Designing a minibinder against a DUF86 protein, swap by swap

An arginine sits on a loop of this DUF86 domain-containing protein from Acidimicrobiia, next to a stretch of helical surface rich in alanine, leucine and proline. That mix of charge and grease is the site for a helical minibinder of 64 residues.

Target sequence: MTPAGPDREVVGRRLRALDDALADLEILRDVSVDRLRAEPLTRAAAERLLQVVVDLAIDVNAHLVVTALGRAPATGRESFTLLVDVGAIDQELADRLAPSAGLRNVLVHRYTDIRVELVAAAIGPVLDDFAAYVRAVATHIA

Starting binder: MKKKEEIEEELKKIAKEKMKYANSPEEVDKVADEVLEKAMEFPGFTEKEVYEIIYEYIFDFFSN

Backbone model:
Amino acid sequence: MTPAGPDREVVGRRLRALDDALADLEILRDVSVDRLRAEPLTRAAAERLLQVVVDLAIDVNAHLVVTALGRAPATGRESFTLLVDVGAIDQELADRLAPSAGLRNVLVHRYTDIRVELVAAAIGPVLDDFAAYVRAVATHIA
Amino acid sequence: MKKKEEIEEELKKIAKEKMKYANSPEEVDKVADEVLEKAMEFPGFTEKEVYEIIYEYIFDFFSN
């Protein structure tokens, strides 16, 4: 039997959820810093969507890494790094994705005053890099 | 000339080098301020563009 392949249905459902979160976040791609300052609910939505995107990806990473390598990633950052060893993404994409674990840690803990400028600035890179992530992982599990 | 793209690469290099010495969230913020101040010396940059340039380096500090 071939026990090593990923569970395509489980990963596929999570990639669809990630795509849905990216579609929602896309609405805010060009949001101004002034709007985020003036509209607390819009800022909260942006922060939550950024967190959801990264959390869904880290969850997919953990599944793929355990399946392929037999061990769990120690951190969200490592989960992206180990995807290169799995063969799901290339090194350049992993390098662009790994700092998003830091973004997620800041958003979850809320113990630092994240500048609204950083929230606004993260949206574009997250949209672009995680769209590439979804495509690469979808290809990997096909 | 690729003037803006060359400045962007310089800003990335500065952020990367200075982030090596950051030991606290406050020092990360100071690096961000320094990079922003340098970028604003050149016409054509917005604060959003500068934060997008340094996004990876600012959050790498918090990634563990």
């Amino acid at each position: 039997m071939t026990p090593a392949g990923p569970d395509r249905e489980v990963v596929g459902r999570r990639l669809r959820a990630l795509d849905d979160a990216l579609a929602d976040l896309e609405i805010l791609r060009d949001v101004s810093v002034d709007r985020l300052r003036a509209e607390p609910l819009t800022r909260a939505a942006a922060e939550r969507l950024l967190q959801v995107v990264v959390d869904l990806a880290i969850d997919v990473n953990a599944h793929l890494v355990v399946t392929a390598l037999g061990r769990a990633p120690a951190t969200g950052r490592e989960s992206f790094t180990l995807l290169v060893d799995v063969g799901a993404i290339d090194q350049e994409l992993a390098d662009r994705l790994a700092p998003s674990a830091g973004l997620r840690n800041v958003l979850v803990h809320r113990y630092t005053d994240i500048r609204v400028e950083l929230v606004a600035a993260a949206i574009g890179p997250v949209l672009d890099d995680f769209a590439a992530y979804v495509r690469a992982v979808a290809t990997h599990i096909a | 000339m690729k003037k803006k793209e060359e400045i962007e690469e310089e800003l990335k290099k500065i952020a990367k080098e200075k982030m090596k010495y950051a030991n606290s969230p406050e020092e990360v913020d100071k690096v961000a301020d320094e990079v922003l101040e340098k970028a604003m010396e050149f016409p054509g940059f917005t604060e959003k563009e500068v934060y997008e340039i340094i996004y990876e380096y600012i959050f790498d500090f918090f990634s563990n």

The binder's second helix meets that arginine, Arg115, while its third helix lies across the neighbouring surface. Every structure and binding verdict here comes from computation, with no experiment behind it. Each trial alters the best design so far, called the parent. Swapped residues always belong to the binder, and the partners they touch belong to the target.

Trial 1. What happens with valine in place of Glu47, glutamine in place of Glu52, histidine in place of Tyr55 and aspartate in place of Glu56? Glu47 lies near the like-charged Glu117, Glu52 touches Ala121 and Pro125, Tyr55 rests on Leu103, Ala122 and Pro125, and Glu56 meets Pro99. Prediction: the variant scores below the parent and is dropped. The model cannot place it reliably on the target. A smaller, more polar histidine may cover the nonpolar patch less well than tyrosine, though any of the swaps could be responsible.

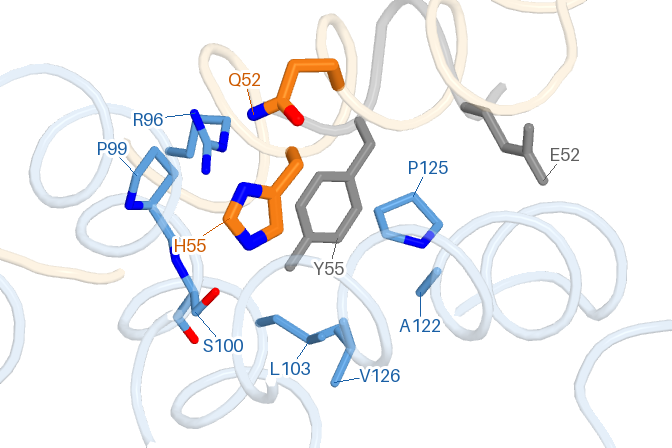
Binder swaps to His55 and Gln52 near the target's Leu103, Ala122 and Pro125, with old side chains in gray, new ones in orange and target residues in blue. Each close-up shows one of several predicted models, with close polar atoms joined by dashes; the text counts only contacts that most of the models share.

Trial 2. How does the binder fare with asparagine in place of Lys48 and tryptophan in place of Phe62? Lys48 hydrogen-bonds to the backbone of Arg29. Phe62 lies against Gly102 and Val106, and its backbone hydrogen-bonds to Asn105. Prediction: the pair is expected to impair binding severely, so the parent stays. No dependable binding mode emerges. Asparagine may be too short to reach Arg29, and tryptophan may be too bulky for its spot.

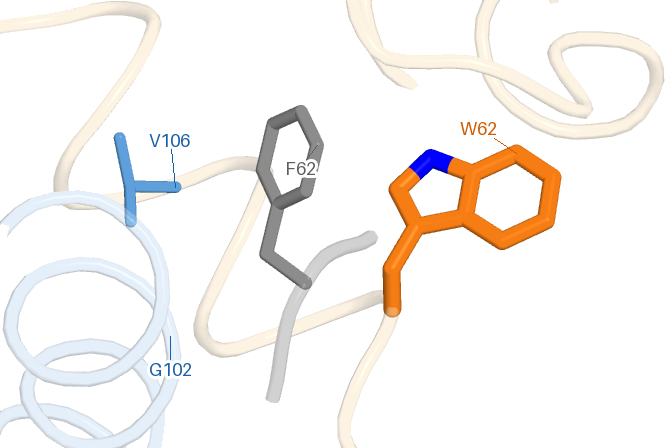
Tryptophan in place of binder Phe62, overlaid on the parent's pose beside the target's Gly102 and Val106.

Trial 3. What about phenylalanine in place of Asp33 and glutamine in place of Phe62? Asp33 forms a salt bridge with Arg115, and Phe62 covers Gly102 and Val106. Prediction: this design underperforms badly in silico and is set aside. Its position on the target is uncertain. Plausibly the arginine misses a polar partner, the glycine and valine miss a flat ring, or both.

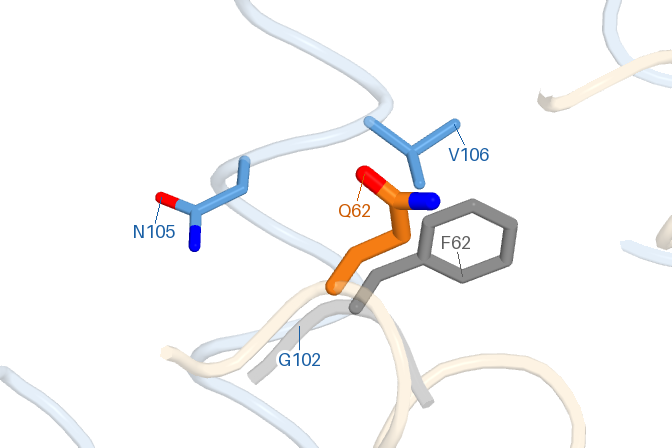
Glutamine in place of binder Phe62, near the target's Gly102, Asn105 and Val106.

Trial 4. Does it matter which ring carries a hydroxyl, with phenylalanine in place of Tyr51 and tyrosine in place of Phe62? Tyr51 hydrogen-bonds to Arg115 and touches Glu117, Leu118 and Ala121, while Phe62 sits on Gly102 and Val106. Prediction: the exchange is expected to improve binding, and both swaps enter the parent. Phe51 gives up the hydrogen bond and nestles against Arg115, Glu117 and Leu118. Tyr62 keeps its predecessor's contacts. Elsewhere, binder Glu47 gains a salt bridge to Arg37 and binder Lys48 reaches Ala120, while some packing on Arg115, Ala122 and Pro125 fades. The helix may be settling slightly differently, but neither swap can claim the credit alone.

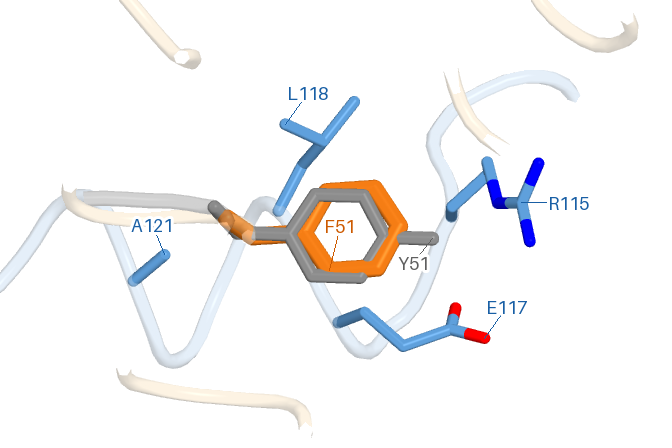
Phenylalanine in place of binder Tyr51, among the target's Arg115, Glu117, Leu118 and Ala121.

Trial 5. What follows from tyrosine in place of Phe51 and tryptophan in place of Glu52? Phe51 leans on Arg115, Glu117 and Leu118, and Glu52 on Ala121. Prediction: the variant is far less likely to bind, by the model, and neither swap is kept. Tyr51 regains its hydrogen bond to Arg115, Trp52 meets Pro125, and binder Tyr62 touches Tyr111. However, the binder loses the Glu47 salt bridge to Arg37, the Lys48 bond to Arg29 and the Asp29 backbone bond to Arg115. The large indole may be nudging the helix away from these anchors, a reminder that a local gain can carry a distant cost.

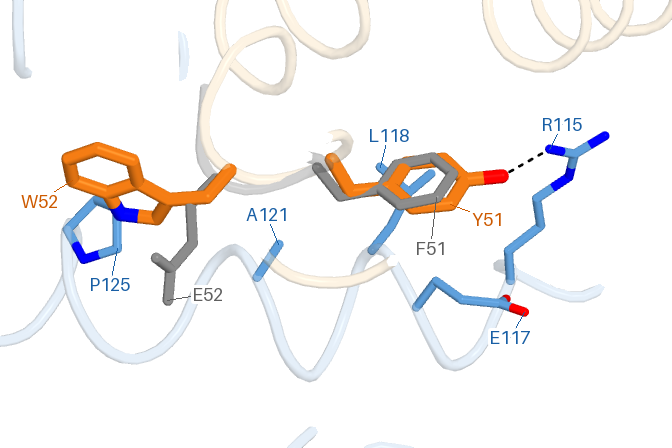
Binder swaps to Tyr51 and Trp52, facing the target's Arg115, Glu117, Leu118, Ala121 and Pro125.

Trial 6. What comes of arginine in place of Lys18 and lysine in place of Glu56? Lys18, on the first helix, has no lasting contact with the target, and Glu56 touches Pro99. Prediction: the design scores level with the parent, which is retained. Arg18 also makes no regular contact, and Lys56 still touches Pro99. The proline probably feels the side chain's carbon stem more than the charge at its tip.

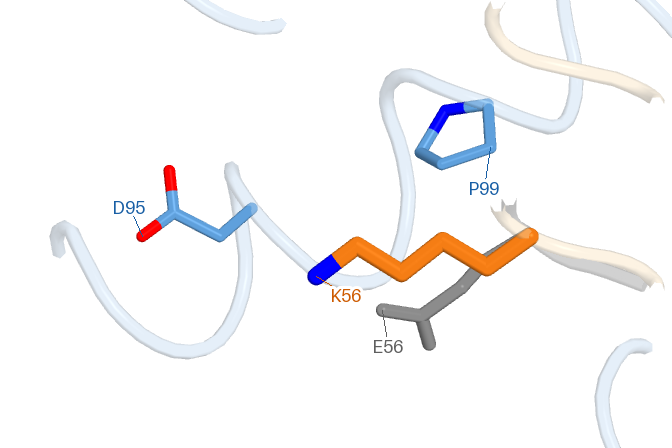
Lysine in place of binder Glu56, near the target's Asp95 and Pro99.

Trial 7. How does the third helix respond to aspartate in place of Glu52, leucine in place of Glu56, phenylalanine in place of Ile58 and arginine in place of Asp60? The first three old residues touch Ala121, Pro99 and Leu118 respectively, and Asp60 pairs with Arg77. Prediction: the set scores far below the parent and is discarded. The model finds no convincing complex. Turning a salt bridge into an encounter between positive charges is one likely cause, and crowding at Leu118 could add to it.

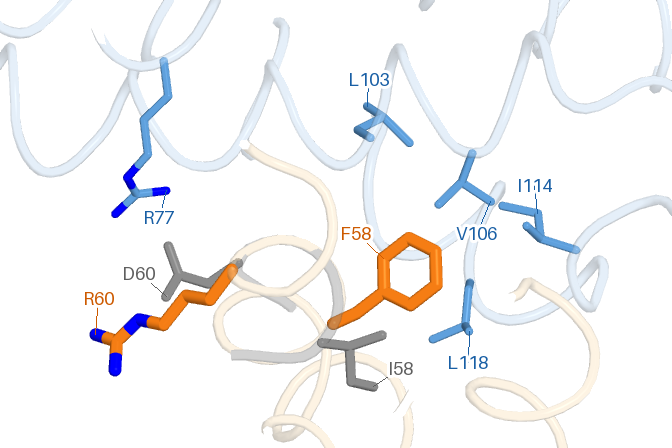
Binder swaps to Phe58 and Arg60, with the target's Arg77, Val106, Ile114 and Leu118.

Trial 8. What is the effect of valine in place of Phe59 and lysine in place of Ser63? Phe59 spans Pro99, Gly102, Leu103, Ile114 and Leu118. Ser63, just past the helix, hydrogen-bonds to Arg77 and touches Ala101. Prediction: binding is expected to suffer greatly, and the parent stands. No trustworthy arrangement is found. Lysine may be repelled by Arg77, and valine, which branches close to the backbone, is an awkward residue in a helix.

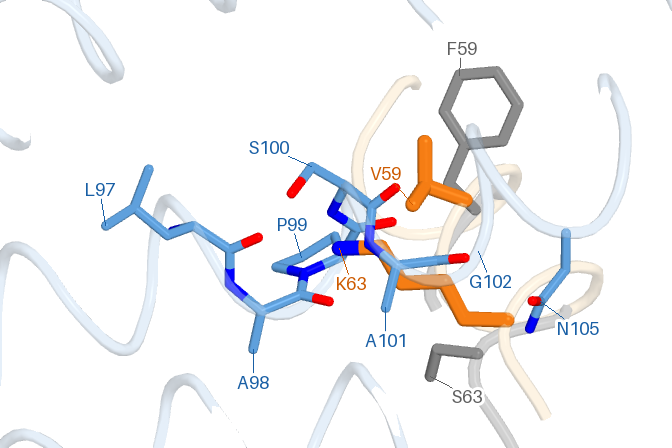
Binder swaps to Val59 and Lys63, overlaid on the parent's pose near the target's Pro99, Ala101, Gly102 and Asn105.

Trial 9. Where do glutamate in place of Ala32 and asparagine in place of Glu47 lead? Ala32 only grazes Arg115, while Glu47 bridges to Arg37 despite having Glu117 nearby. Prediction: the design falls far short of the parent in silico and goes no further. Its docking is unresolved. The lost salt bridge may outweigh any relief from repulsion, or glutamate may not fit the space that alanine occupied.

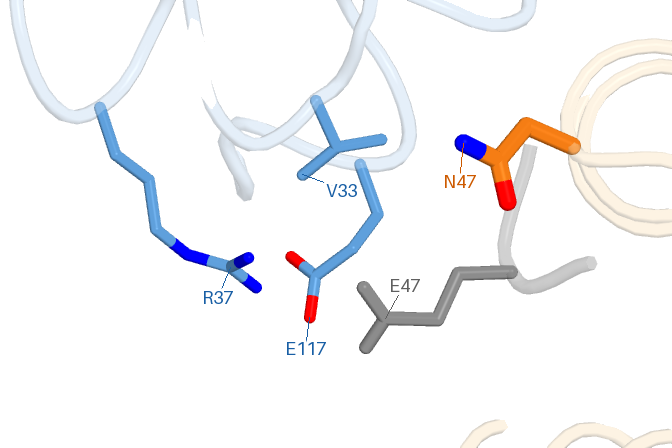
Asparagine in place of binder Glu47, overlaid on the parent's pose beside the target's Val33, Arg37 and Glu117.

Trial 10. What does the model make of methionine in place of both Glu47 and Tyr55, arginine in place of Phe59 and asparagine in place of Asp60? Glu47 and Asp60 pair with Arg37 and Arg77, Tyr55 touches Pro125, and Phe59 covers the patch around Leu103 and Leu118. Prediction: it rates the variant much less likely to bind, so nothing carries forward. No clear pose appears. Removing those acids while pointing a charge at nonpolar surface offers several possible causes, which this trial cannot separate.

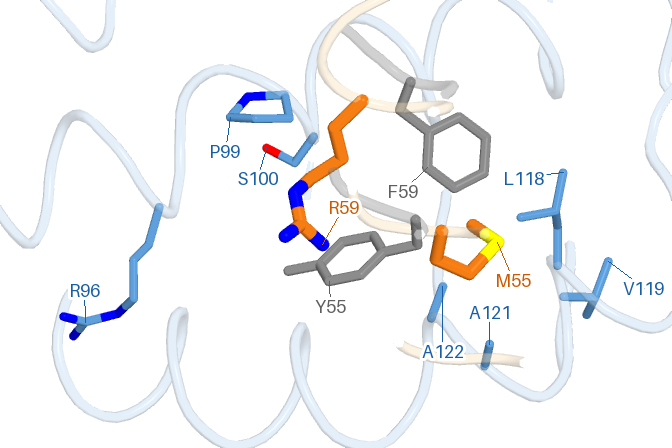
Binder swaps to Arg59 and Met55, overlaid on the parent's pose near the target's Pro99, Leu118, Ala121 and Ala122.

Trial 11. What results from glutamine in place of both Asp33 and Glu47, alanine in place of Asp60 and aspartate in place of Ser63? The old acids pair with Arg115, Arg37 and Arg77 respectively, and Ser63 also hydrogen-bonds to Arg77. Prediction: the swaps are expected to impair binding sharply and are left behind. The model settles on no firm placement. An acid at position 63 apparently cannot make up for neutralizing so many arginine partners at once.

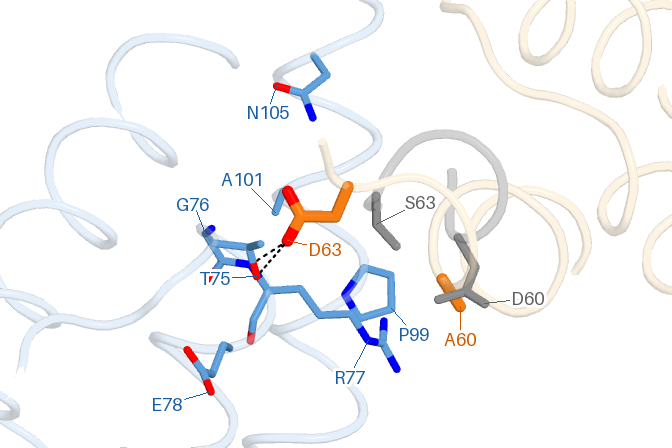
Binder swaps to Asp63 and Ala60, near the target's Arg77, Pro99, Ala101 and Asn105.

Trial 12. And asparagine in place of Asp33, lysine in place of both Met40 and Glu56, and alanine in place of Phe59? Asp33 bridges to Arg115, Met40 has no regular target partner, Glu56 touches Pro99, and Phe59 reaches from Pro99 across to Leu118. Prediction: this combination outperforms the parent in silico, and all four swaps are adopted. Asn33 holds Arg115 through a hydrogen bond, Lys40 makes no steady contact, and Lys56 and Ala59 both touch Pro99. Binder Tyr55 recovers Leu103 and Ala122, and binder Pro25 meets Thr112, although binder Asp29 loses its backbone bond to Arg115. Alanine is small and favors helices, so it may let its neighbours settle closer. Lys56 made little difference in trial 6, but the gain cannot be assigned to any single swap.

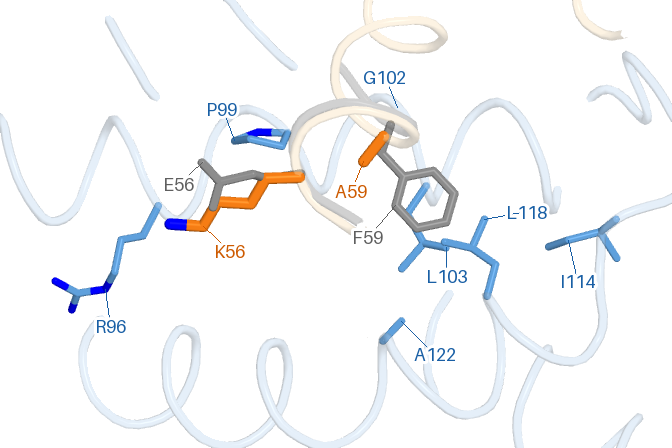
Binder swaps to Ala59 and Lys56, facing the target's Pro99, Gly102, Leu103 and Leu118.

Trial 13. How do glutamine in place of Asn33, isoleucine in place of Lys48, and threonine in place of both Ala59 and Ser63 play out? Asn33 bonds to Arg115, Ala59 touches Pro99 and Ser63 bonds to Arg77. Lys48 reaches the backbone of Arg29 and Val31 and lies along Ala120. Prediction: the result scores far below the parent and is not kept. The complex is too uncertain to read. Isoleucine's side chain cannot donate lysine's hydrogen bonds, and threonine at 59 has the same early branching as valine, so either could contribute.

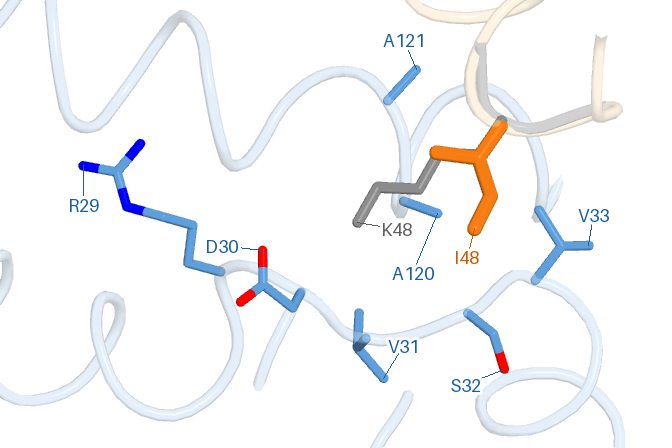
Isoleucine in place of binder Lys48, overlaid on the parent's pose near the target's Arg29, Val31 and Ala120.

Trial 14. What happens with lysine in place of Tyr21 and glutamine in place of Ile54? Neither old residue touches the target consistently. Prediction: the design is more likely to bind, by the model, and becomes the parent. The new residues make no lasting contact either, so the interface does not explain the gain. An effect on the binder's own fold is possible.

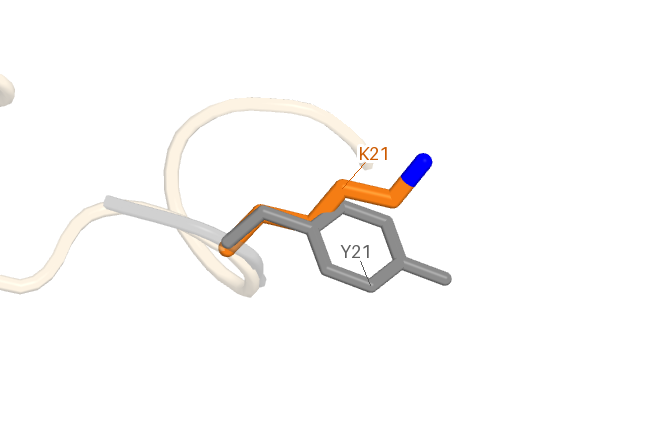
Lysine in place of binder Tyr21, with no target residue close enough to be drawn.

Trial 15. What about glycine in place of Asp60 and alanine in place of Ser63? Both old residues engage Arg77, by a salt bridge and a hydrogen bond respectively. Prediction: the variant underperforms heavily in silico, leaving the parent unchanged. It has no well-defined pose. With both swaps at the same spot, this is the most direct hint that Arg77 needs polar partners, although glycine could also fray the end of the helix.

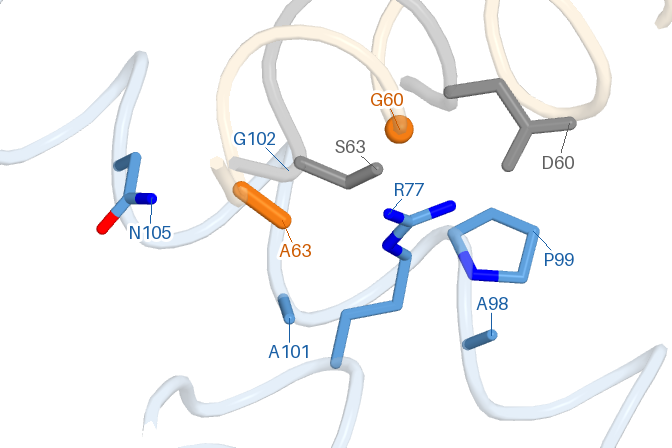
Binder swaps to Ala63 and Gly60, near the target's Arg77, Ala101 and Asn105.

Trial 16. How does the design respond to tyrosine in place of Phe51, tryptophan in place of Asp60, glutamate in place of Tyr62 and threonine in place of Ser63? Phe51 lies against Arg115, Glu117 and Leu118, while Asp60 and Ser63 hold Arg77. Tyr62 covers Gly102, Val106 and Tyr111, with its backbone bonded to Asn105. Prediction: a steep drop in binding is expected, and the swaps are abandoned. The model cannot seat the binder with any certainty. Likely contributors are the lost salt bridge and a charge where a ring lay on nonpolar surface.

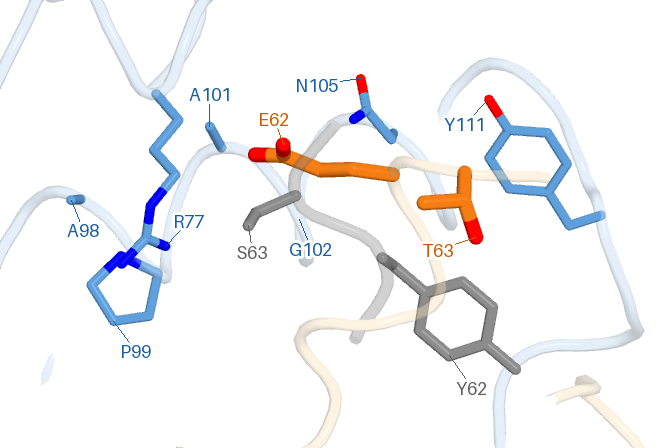
Binder swaps to Glu62 and Thr63, overlaid on the parent's pose near the target's Arg77, Gly102, Asn105 and Tyr111.

Trial 17. What comes of valine in place of both Phe51 and Asp60, asparagine in place of Tyr55 and tyrosine in place of Lys56? Phe51 touches Arg115, Glu117 and Leu118, and Tyr55 covers Leu103, Ala122 and Pro125. Lys56 meets Pro99, and Asp60 pairs with Arg77. Prediction: the design scores far below the parent and is passed over. No reliable complex forms in the model. Shrinking both rings probably leaves nonpolar surface uncovered, while Arg77 again loses its acid.

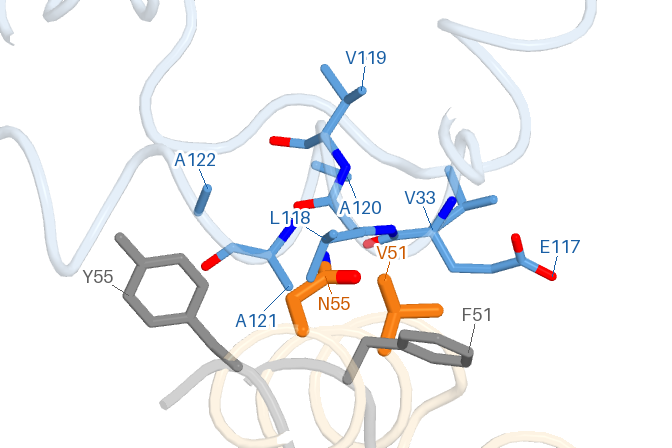
Binder swaps to Asn55 and Val51, overlaid on the parent's pose near the target's Glu117, Leu118, Ala121 and Ala122.

The best design overall comes from trial 14 and carries the swaps of trials 4, 12 and 14: Lys21, Asn33, Lys40, Phe51, Gln54, Lys56, Ala59 and Tyr62. It is predicted to bind far better than the starting binder, with a confidently modelled interface.

Final binder: MKKKEEIEEELKKIAKEKMKKANSPEEVDKVANEVLEKAKEFPGFTEKEVFEIQYKYIADFYSN

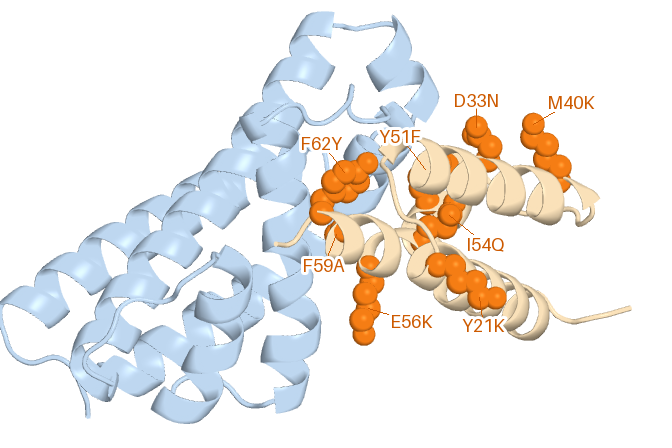
The whole final complex, with the target in pale blue, the binder in pale orange and side chains that differ from the start as orange spheres.

So what does this target want? Since swaps always came in groups, the preferences are inferences. Along the binder's third helix, the predictions favor aromatic rings at 51, 55 and 62: phenylalanine against the target's Arg115 and Leu118, tyrosine over Leu103, Ala122 and Pro125, and tyrosine over Gly102, Val106 and Tyr111. Between them, binder Ile58 touches Leu118, position 59 can be as small as alanine, and position 56 accepts either glutamate or lysine beside Pro99.

Around that core, the predictions favor polar partners for the target's arginines: binder Asp60 and Ser63 for Arg77, Glu47 for Arg37, and Asp29 plus an asparagine or aspartate at 33 for Arg115. Binder Lys48 supplies the reach to bond with the backbone of the target's Arg29 and Val31. The changes to avoid, by the model, are removing the acid at 47 or 60, replacing Lys48 or Ser63, putting tryptophan at 52 or 62, placing valine, threonine or arginine at 59, and trading the core rings for smaller or charged side chains.